# Recognition of Cse2/CasB by a nanobody

The target was Cse2/CasB, a type I-E CRISPR-associated protein from Lactobacillaceae. Its binding site combined a largely helical surface with a neighboring loop rich in charged residues.

Target sequence: MGKIEKVTDRIIRSLWRDGKPDKAVLSNVRGAATLLSRQAQSVWPVMMANLDEKMLSRDGRPTYAETAVYAAIRFYAIHQQGQTQFVYSSVHGDDENKGVSLFKALAQLRNQPDRQEALDRRVKALLATSNVASMIQSLSHLVSILKATNPTIRIDYALLAQDLYDAQFGVDVANQVHLRWGQQYYWSTKNQKTTEGEKN

Starting nanobody: DVQLVESGGGLVQAGGSLRLSCAASGFTLSDYEMYWGRQAPGKGREWVSDIQYDGFRIYYASSVKGRFTISRDNAKNTLYLQMNNLKPEDTALYYCVKRVAWGDERDEVWGQGTQVTVSS

The two are predicted to dock like this:
Amino acid sequence: MGKIEKVTDRIIRSLWRDGKPDKAVLSNVRGAATLLSRQAQSVWPVMMANLDEKMLSRDGRPTYAETAVYAAIRFYAIHQQGQTQFVYSSVHGDDENKGVSLFKALAQLRNQPDRQEALDRRVKALLATSNVASMIQSLSHLVSILKATNPTIRIDYALLAQDLYDAQFGVDVANQVHLRWGQQYYWSTKNQKTTEGEKN
Amino acid sequence: DVQLVESGGGLVQAGGSLRLSCAASGFTLSDYEMYWGRQAPGKGREWVSDIQYDGFRIYYASSVKGRFTISRDNAKNTLYLQMNNLKPEDTALYYCVKRVAWGDERDEVWGQGTQVTVSS
């Protein structure tokens, strides 16, 4: 489990508060597209309590770590809204509590014929961008789609944070992250029976 | 006083192997992201391989994947690049780079580099 994964896992669990979620903070984060917005400041205390000193900005520009962790917290907050069950879990959890990566979860939605074309278009656009802000915006829309369709699924938002952190290291690394997301999305849905059955 | 000293370069025949070392001083190597870059004659700098501070996420350029292995020894504060099945196109000056933790490029520290020459 990478360091960004560990920190993001702690922060999300801290915001869930064992079934008494910090609704004020989660609501503010949902409305705050970037870490630097005034509304995002309500999450800063829990972020600063859990980020290593070396992850913190020294000049007021968000670090790659701060950007990735905040984005994942916000994706979690969007998904958790209105849910009584915890919608976060690690892919390393027990079988009963095991989370799913976002793109594997989206692959399950892809099996619905009336959703496949629109979902494929959004995923293709996401995988074609190397601009991190655009990538984060596209991911937030995909999370909203997932929530509308399968609201109780448990997503590993900490793994997503680690992927977003990695994707900021330049085009070559971002492309490898995108390949991994594409494999999760397209390889899982390439299962012959689900894909062939939908054509009939 | 941060320093990076690469070693282990040399002349090798195609298909051969070399192990590059990058001795770090003035900082704890495992607190930072480290990467190897290279610069071939008449070309710009090329990113080769990246290792996160905890060794959990490792990335390779497609041109070297499966042939090169990045690693580190925290007790020796040393980064390594094991290069196998070397090709003439791998001929370059190889640098190790200390990235400022968590993605502030302004504070990158570069070593002087070690020359690798692969003959056909």

Both chains were numbered sequentially, without an antibody numbering scheme. All structures and effects on binding were computed predictions rather than measurements. Each mutant was made from, and compared with, the best design so far, called the parent.

## R57G, W102L and D107E

Predicted affinity for R57G/W102L/D107E was severely compromised. In the parent, Arg57 formed salt bridges with target Asp163 and Asp166, Trp102 lay against target Lys54, Met55 and Thr63, and Asp107 paired with target Arg58. The mutant could not be placed reliably, and the starting design remained the parent.

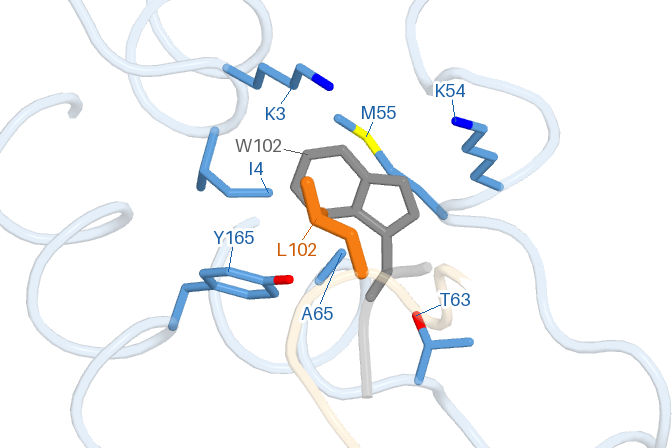
W102L near target Lys54, Met55 and Thr63, with the old side chain gray, the new one orange and target residues blue. These views use one predicted model apiece and draw its polar contacts as dashes; the text counts only contacts that most of the models share.

## W102Y and G103P

The W102Y/G103P mutant was predicted to be a far better binder and became the parent. Binder Tyr102 exchanged tryptophan's contacts with target Lys54 and Met55 for packing against Arg61, while retaining Thr63. It hydrogen-bonded to the target's Arg58 backbone and, through its own backbone, to Tyr64. Binder Pro103 rested on that same tyrosine, which glycine had only grazed, while binder Asp104 and Glu105 gained contacts with target Arg61. Proline may have steadied CDR3 in this arrangement, but neither mutation was tested alone.

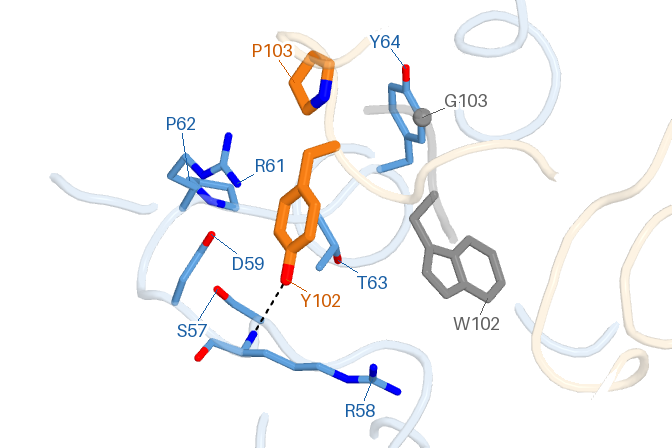
W102Y and G103P beside target Arg58, Arg61, Thr63 and Tyr64, with the old binder laid onto the new pose.

## S30F and R99K

The computed affinity of S30F/R99K came out far behind the parent's. Binder residue 30 still only brushed target Lys54, and Lys99 preserved arginine's packing and hydrogen bond to target Phe169. Binder Trp47 lost target Val173, while binder Tyr53 gained target Tyr165. These shifts did not readily explain so large a decline.

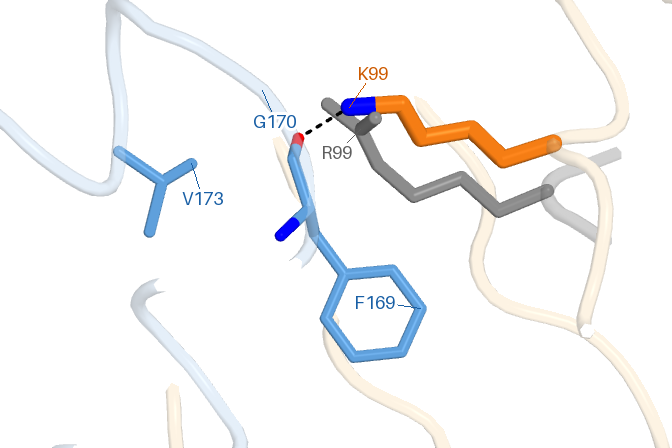
R99K beside target Phe169, Gly170 and Val173.

## Y32R and R57H

Modelled binding of Y32R/R57H was greatly impaired, and no dependable complex emerged. Binder Tyr32 had made no consistent contact. At position 57, a shorter, mostly neutral histidine probably could not sustain the salt bridges to target Asp163 and Asp166.

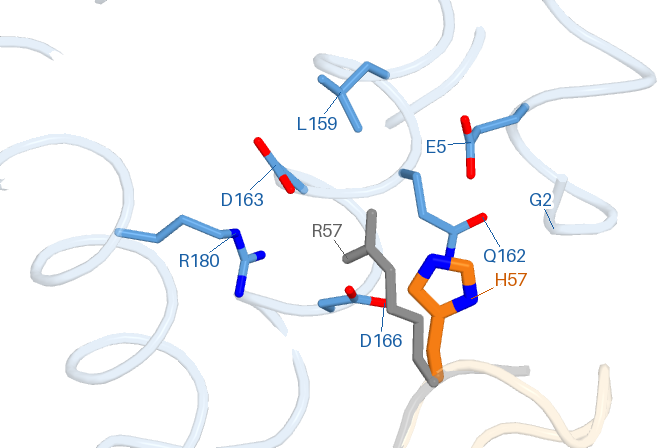
R57H near target Gln162, Asp163 and Asp166.

## R99K and D104K

With R99K and D104K, recognition was expected to deteriorate. Binder Lys99 again held target Phe169, but the charge reversal at 104 removed a salt bridge to target Arg61 and put like charges near each other. Binder Gln52 also lost its hydrogen bond to target Gln162.

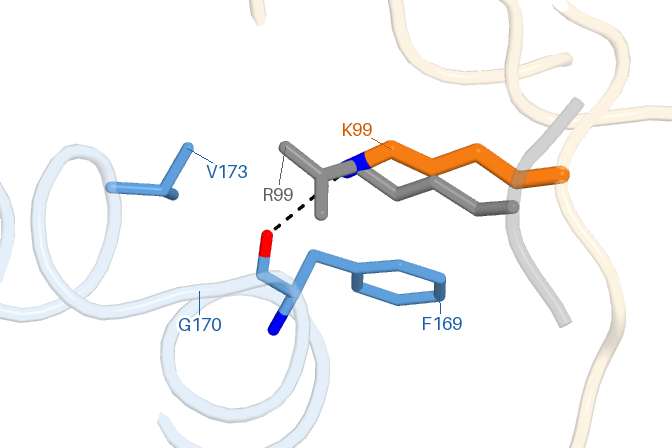
R99K with target Phe169, Gly170 and Val173.

## Y53E and A101M

Y53E with A101M compromised predicted affinity. Binder Glu53 kept tyrosine's contact with target Lys3 but not Lys54, while binder Met101 added packing against target Met55 and Thr63. Losses elsewhere may have outweighed that gain: binder Glu33 released target Tyr165, and binder Asp104 no longer lay against target Arg61.

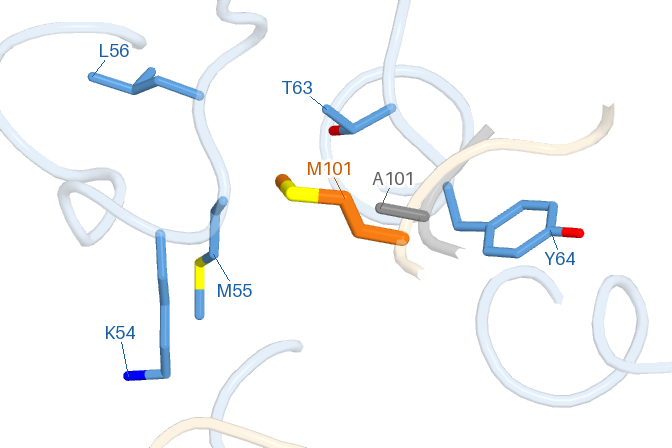
A101M beside target Met55, Thr63 and Tyr64.

## Y59M and Y102E

The Y59M/Y102E mutant was modelled as a much worse binder, with no reliable placement. The parent's Tyr59 had hydrogen-bonded to target Asp166 and Arg180 while covering Val173, Gln176 and Val177. Methionine lacked its hydroxyl, and Glu102 offered no ring to lay against target Arg61 and Thr63, so both patches may have suffered.

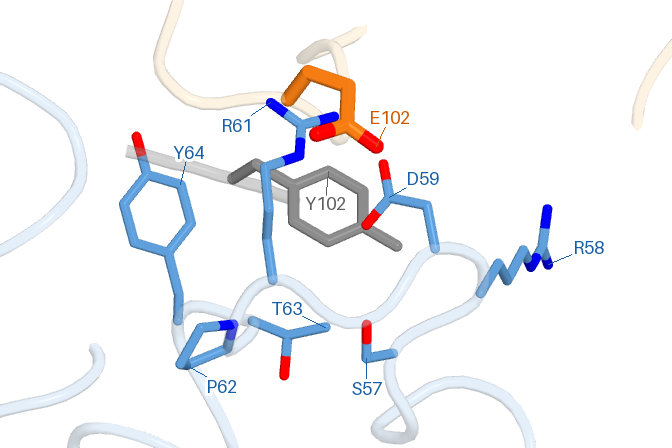
Y102E overlaid on the parent's pose near target Arg58, Arg61 and Thr63.

## F56D, R57H and D104E

Set against the parent, F56D/R57H/D104E fell far behind in predicted affinity, and its binding geometry was uncertain. Binder Phe56 had touched target Met1 and Gly2, and Asp104 had paired with target Arg61. Although Glu104 conserved charge, CDR2 became more negative, plausibly a poor match for target Asp163 and Asp166.

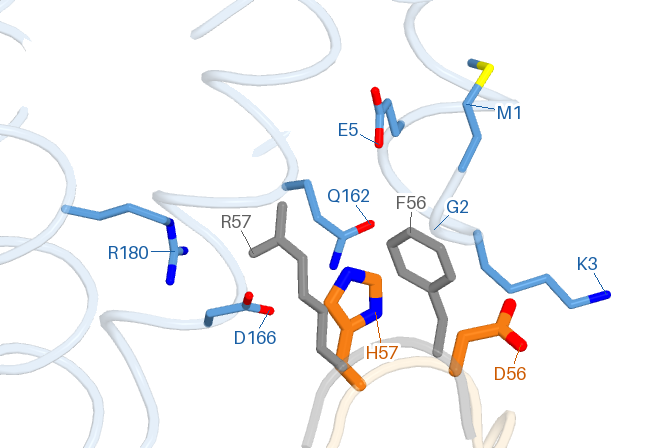
R57H and F56D near target Met1, Gly2, Gln162 and Asp166.

## E33Y, Q52Y and Y102L

Computed binding of E33Y/Q52Y/Y102L was severely impaired, leaving no trustworthy arrangement. Binder Glu33 had hydrogen-bonded to target Tyr165, and binder Gln52 to target Gln162 and Asp166. Two bulky rings may have crowded this region, while leucine could not offer a side-chain hydrogen bond to the target's Arg58 backbone.

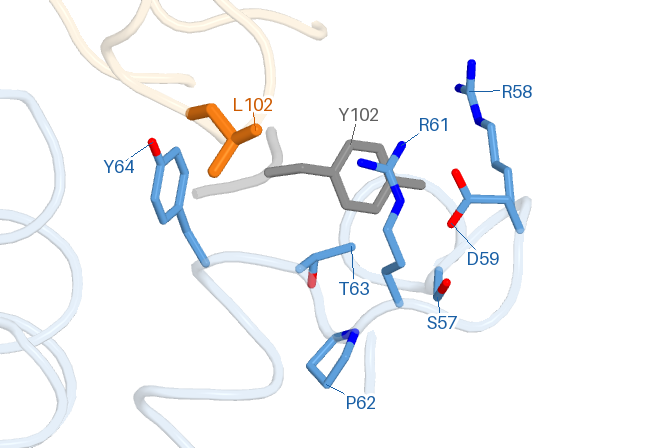
Y102L overlaid on the parent's pose near target Arg58, Arg61 and Thr63.

## Y53L and R99K

Recognition was predicted to weaken with Y53L and R99K. Binder Tyr53 had rested against target Lys3 and Lys54, whereas leucine merely skimmed target Tyr165. A broad ring may better suit the lysines' long side chains. Binder Lys99 kept its contacts with target Phe169.

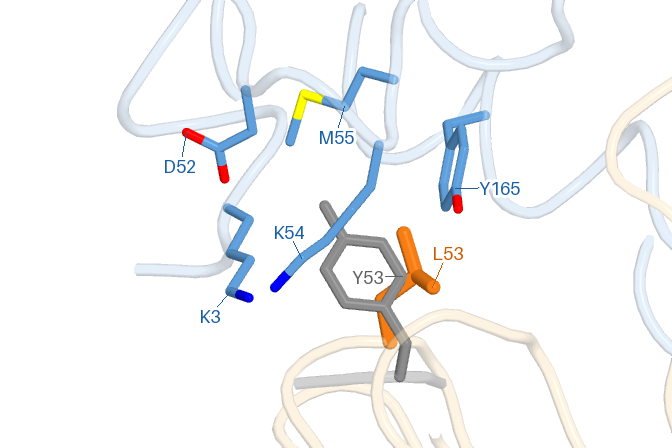
Y53L among target Lys3, Lys54 and Tyr165.

## D31E and R57Y

Expected affinity for D31E/R57Y was heavily compromised. Binder Glu31 touched target Lys54 without aspartate's salt bridge. Binder Tyr57 retained target Gln162 and hydrogen-bonded to Glu5, but gave up the bridges to Asp163 and Asp166. The new contacts apparently could not replace the lost charge pairs.

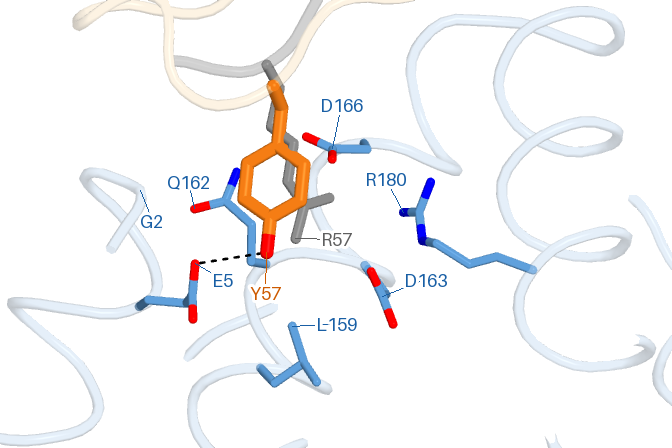
R57Y near target Glu5, Gln162, Asp163 and Asp166.

## V100D and Y102F

The V100D/Y102F mutant was a worse predicted binder than the parent. Binder Asp100 gained a salt bridge to target Arg58, where valine had made only glancing contacts with Tyr64 and Phe169. Binder Phe102, lacking the hydroxyl, lay against target Arg58 but lost tyrosine's hydrogen bonds and its packing with Arg61 and Thr63.

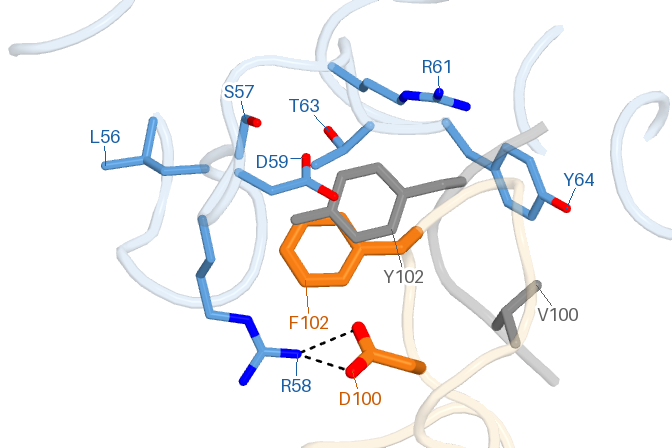
Y102F and V100D beside target Arg58, Arg61 and Tyr64.

## E33N and A101P

The modelled affinity of E33N/A101P came out ahead, and both mutations were carried forward. Binder Asn33 kept the hydrogen bond to target Tyr165 and the contact with Phe169, though it no longer leaned on the tyrosine. Binder Pro101 preserved the backbone hydrogen bond with target Tyr64, perhaps in a stiffer loop. Elsewhere, binder Phe56 gained packing with target Glu5, and binder Glu105 with target Arg61.

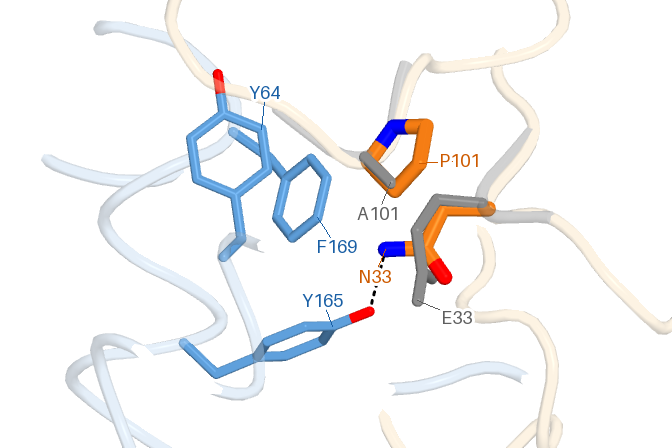
E33N and A101P with target Tyr64, Tyr165 and Phe169.

## Q52R and Y102F

Predicted binding of Q52R/Y102F was greatly impaired, and the complex could not be modelled with confidence. Despite its complementary charge, arginine may have been too long for glutamine's place beside target Gln162 and Asp166. Binder Phe102 also lacked the hydroxyl that had engaged the target's Arg58 backbone.

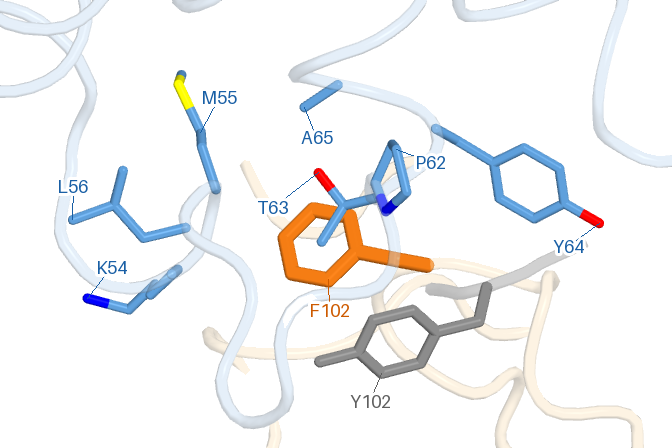
Y102F overlaid on the parent's pose near target Pro62, Thr63 and Tyr64.

## F56G, V100I and R106P

With F56G, V100I and R106P, recognition was expected to improve, and this mutant became the parent. Binder Gly56 surrendered contacts with target Met1, Gly2, Glu5 and Gln162. Binder residue 100 still only grazed the target, and 106 remained without a steady partner. The benefit was possibly indirect: the binder's Ser30 backbone gained a hydrogen bond to target Lys54, and its Arg57 and Tyr59 settled against target Gln162 and Val177, respectively.

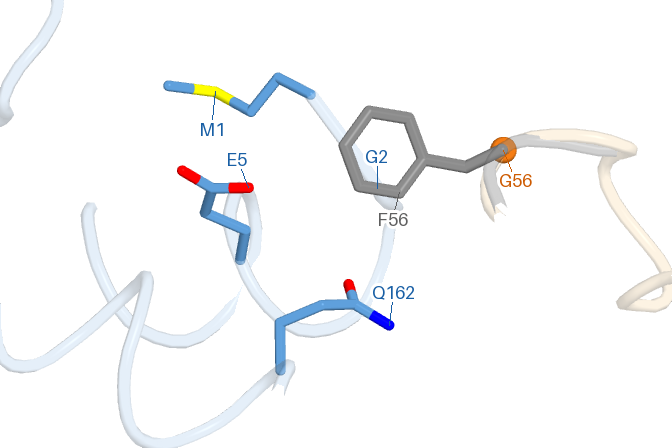
F56G near target Met1, Gly2, Glu5 and Gln162.

## R99K and P101L

R99K with P101L sharply reduced computed affinity. Binder Lys99 once more retained target Phe169. Binder Leu101 also reached that ring but lost proline's backbone hydrogen bond with target Tyr64, suggesting that added packing was a poor substitute.

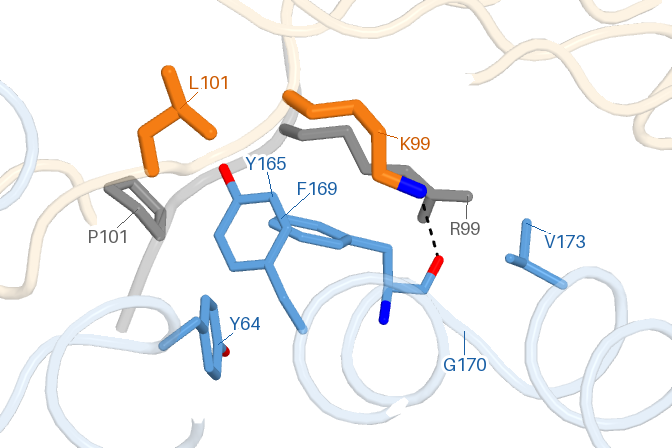
P101L and R99K beside target Tyr64 and Phe169.

## N33Y, Y102W and P103G

The N33Y/Y102W/P103G mutant was predicted to bind far worse than the parent. Binder Tyr33 kept target Phe169 but lost the hydrogen bond to Tyr165. Binder Trp102 lay against target Arg58 and Thr63 without tyrosine's hydrogen bonds, and Gly103 scarcely reached target Tyr64. Larger rings apparently did not compensate for the missing polar contacts and proline.

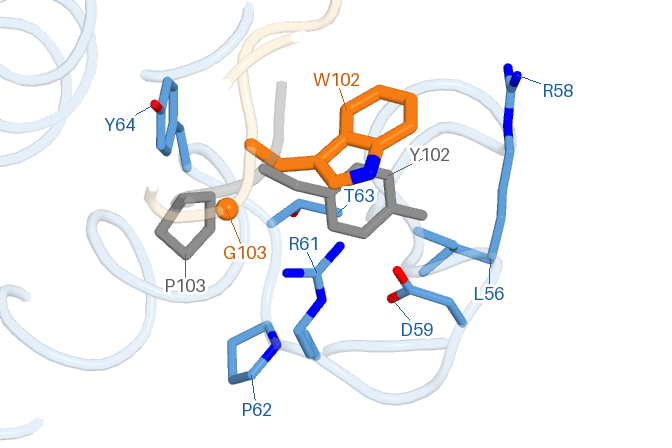
Y102W and P103G near target Arg58, Thr63 and Tyr64.

## I100D and Y102F

The predicted affinity of I100D/Y102F came out behind the parent's. Binder Asp100, like isoleucine, only brushed target Tyr64 and Phe169. Binder Phe102 retained target Arg61, Thr63 and Tyr64, but lost Ser57 and the hydrogen bond to the Arg58 backbone. Either the missing hydroxyl or the unpaired charge could have contributed.

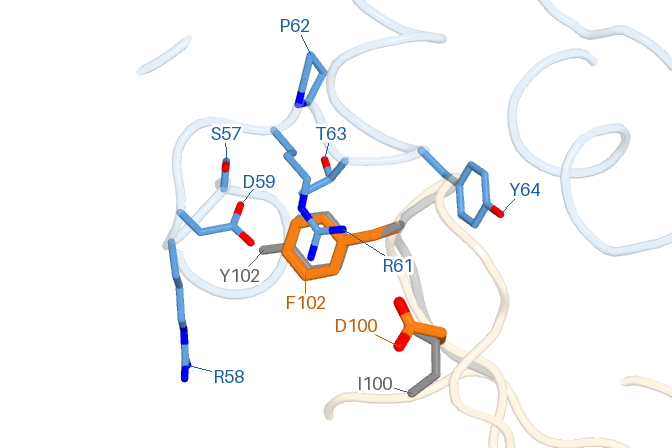
Y102F and I100D beside target Ser57, Arg58, Arg61 and Tyr64.

## The resulting design

The best design overall carried E33N, F56G, V100I, A101P, W102Y, G103P and R106P, and was predicted to bind far better than the starting nanobody, with a confidently modelled interface.

Final sequence: DVQLVESGGGLVQAGGSLRLSCAASGFTLSDYNMYWGRQAPGKGREWVSDIQYDGGRIYYASSVKGRFTISRDNAKNTLYLQMNNLKPEDTALYYCVKRIPYPDEPDEVWGQGTQVTVSS

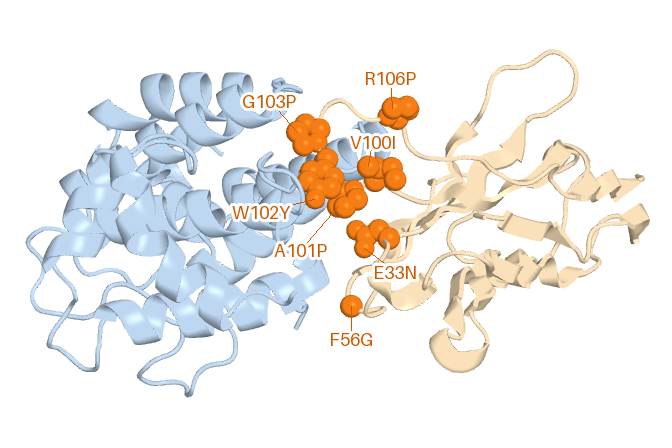
The final complex, with the target pale blue, the binder pale orange and side chains differing from the start shown as orange spheres.

## What the predictions favored

Because mutations always came in groups, preferences at single positions remained inferences. Against the target's helical surface, the predictions favored a positive Arg57 for target Asp163 and Asp166, with binder Gln52 and Tyr59 supplying hydrogen bonds and packing. A compact, polar Asn33 suited target Tyr165, and binder Arg99 engaged target Phe169. An acidic Asp31 and an aromatic Tyr53 on the binder met target Lys54.

Along the target loop, they favored Tyr102, offering both a ring and a hydroxyl, between prolines that engaged target Tyr64, with acidic residues at binder positions 104 and 105 near target Arg61. Binder position 56 needed no large side chain.

The changes to avoid were replacing the binder's Arg57 or Tyr102, substituting lysine at 99, and introducing bulky residues at 33 or 52. Every mutant containing one of these was predicted to bind less well than its parent.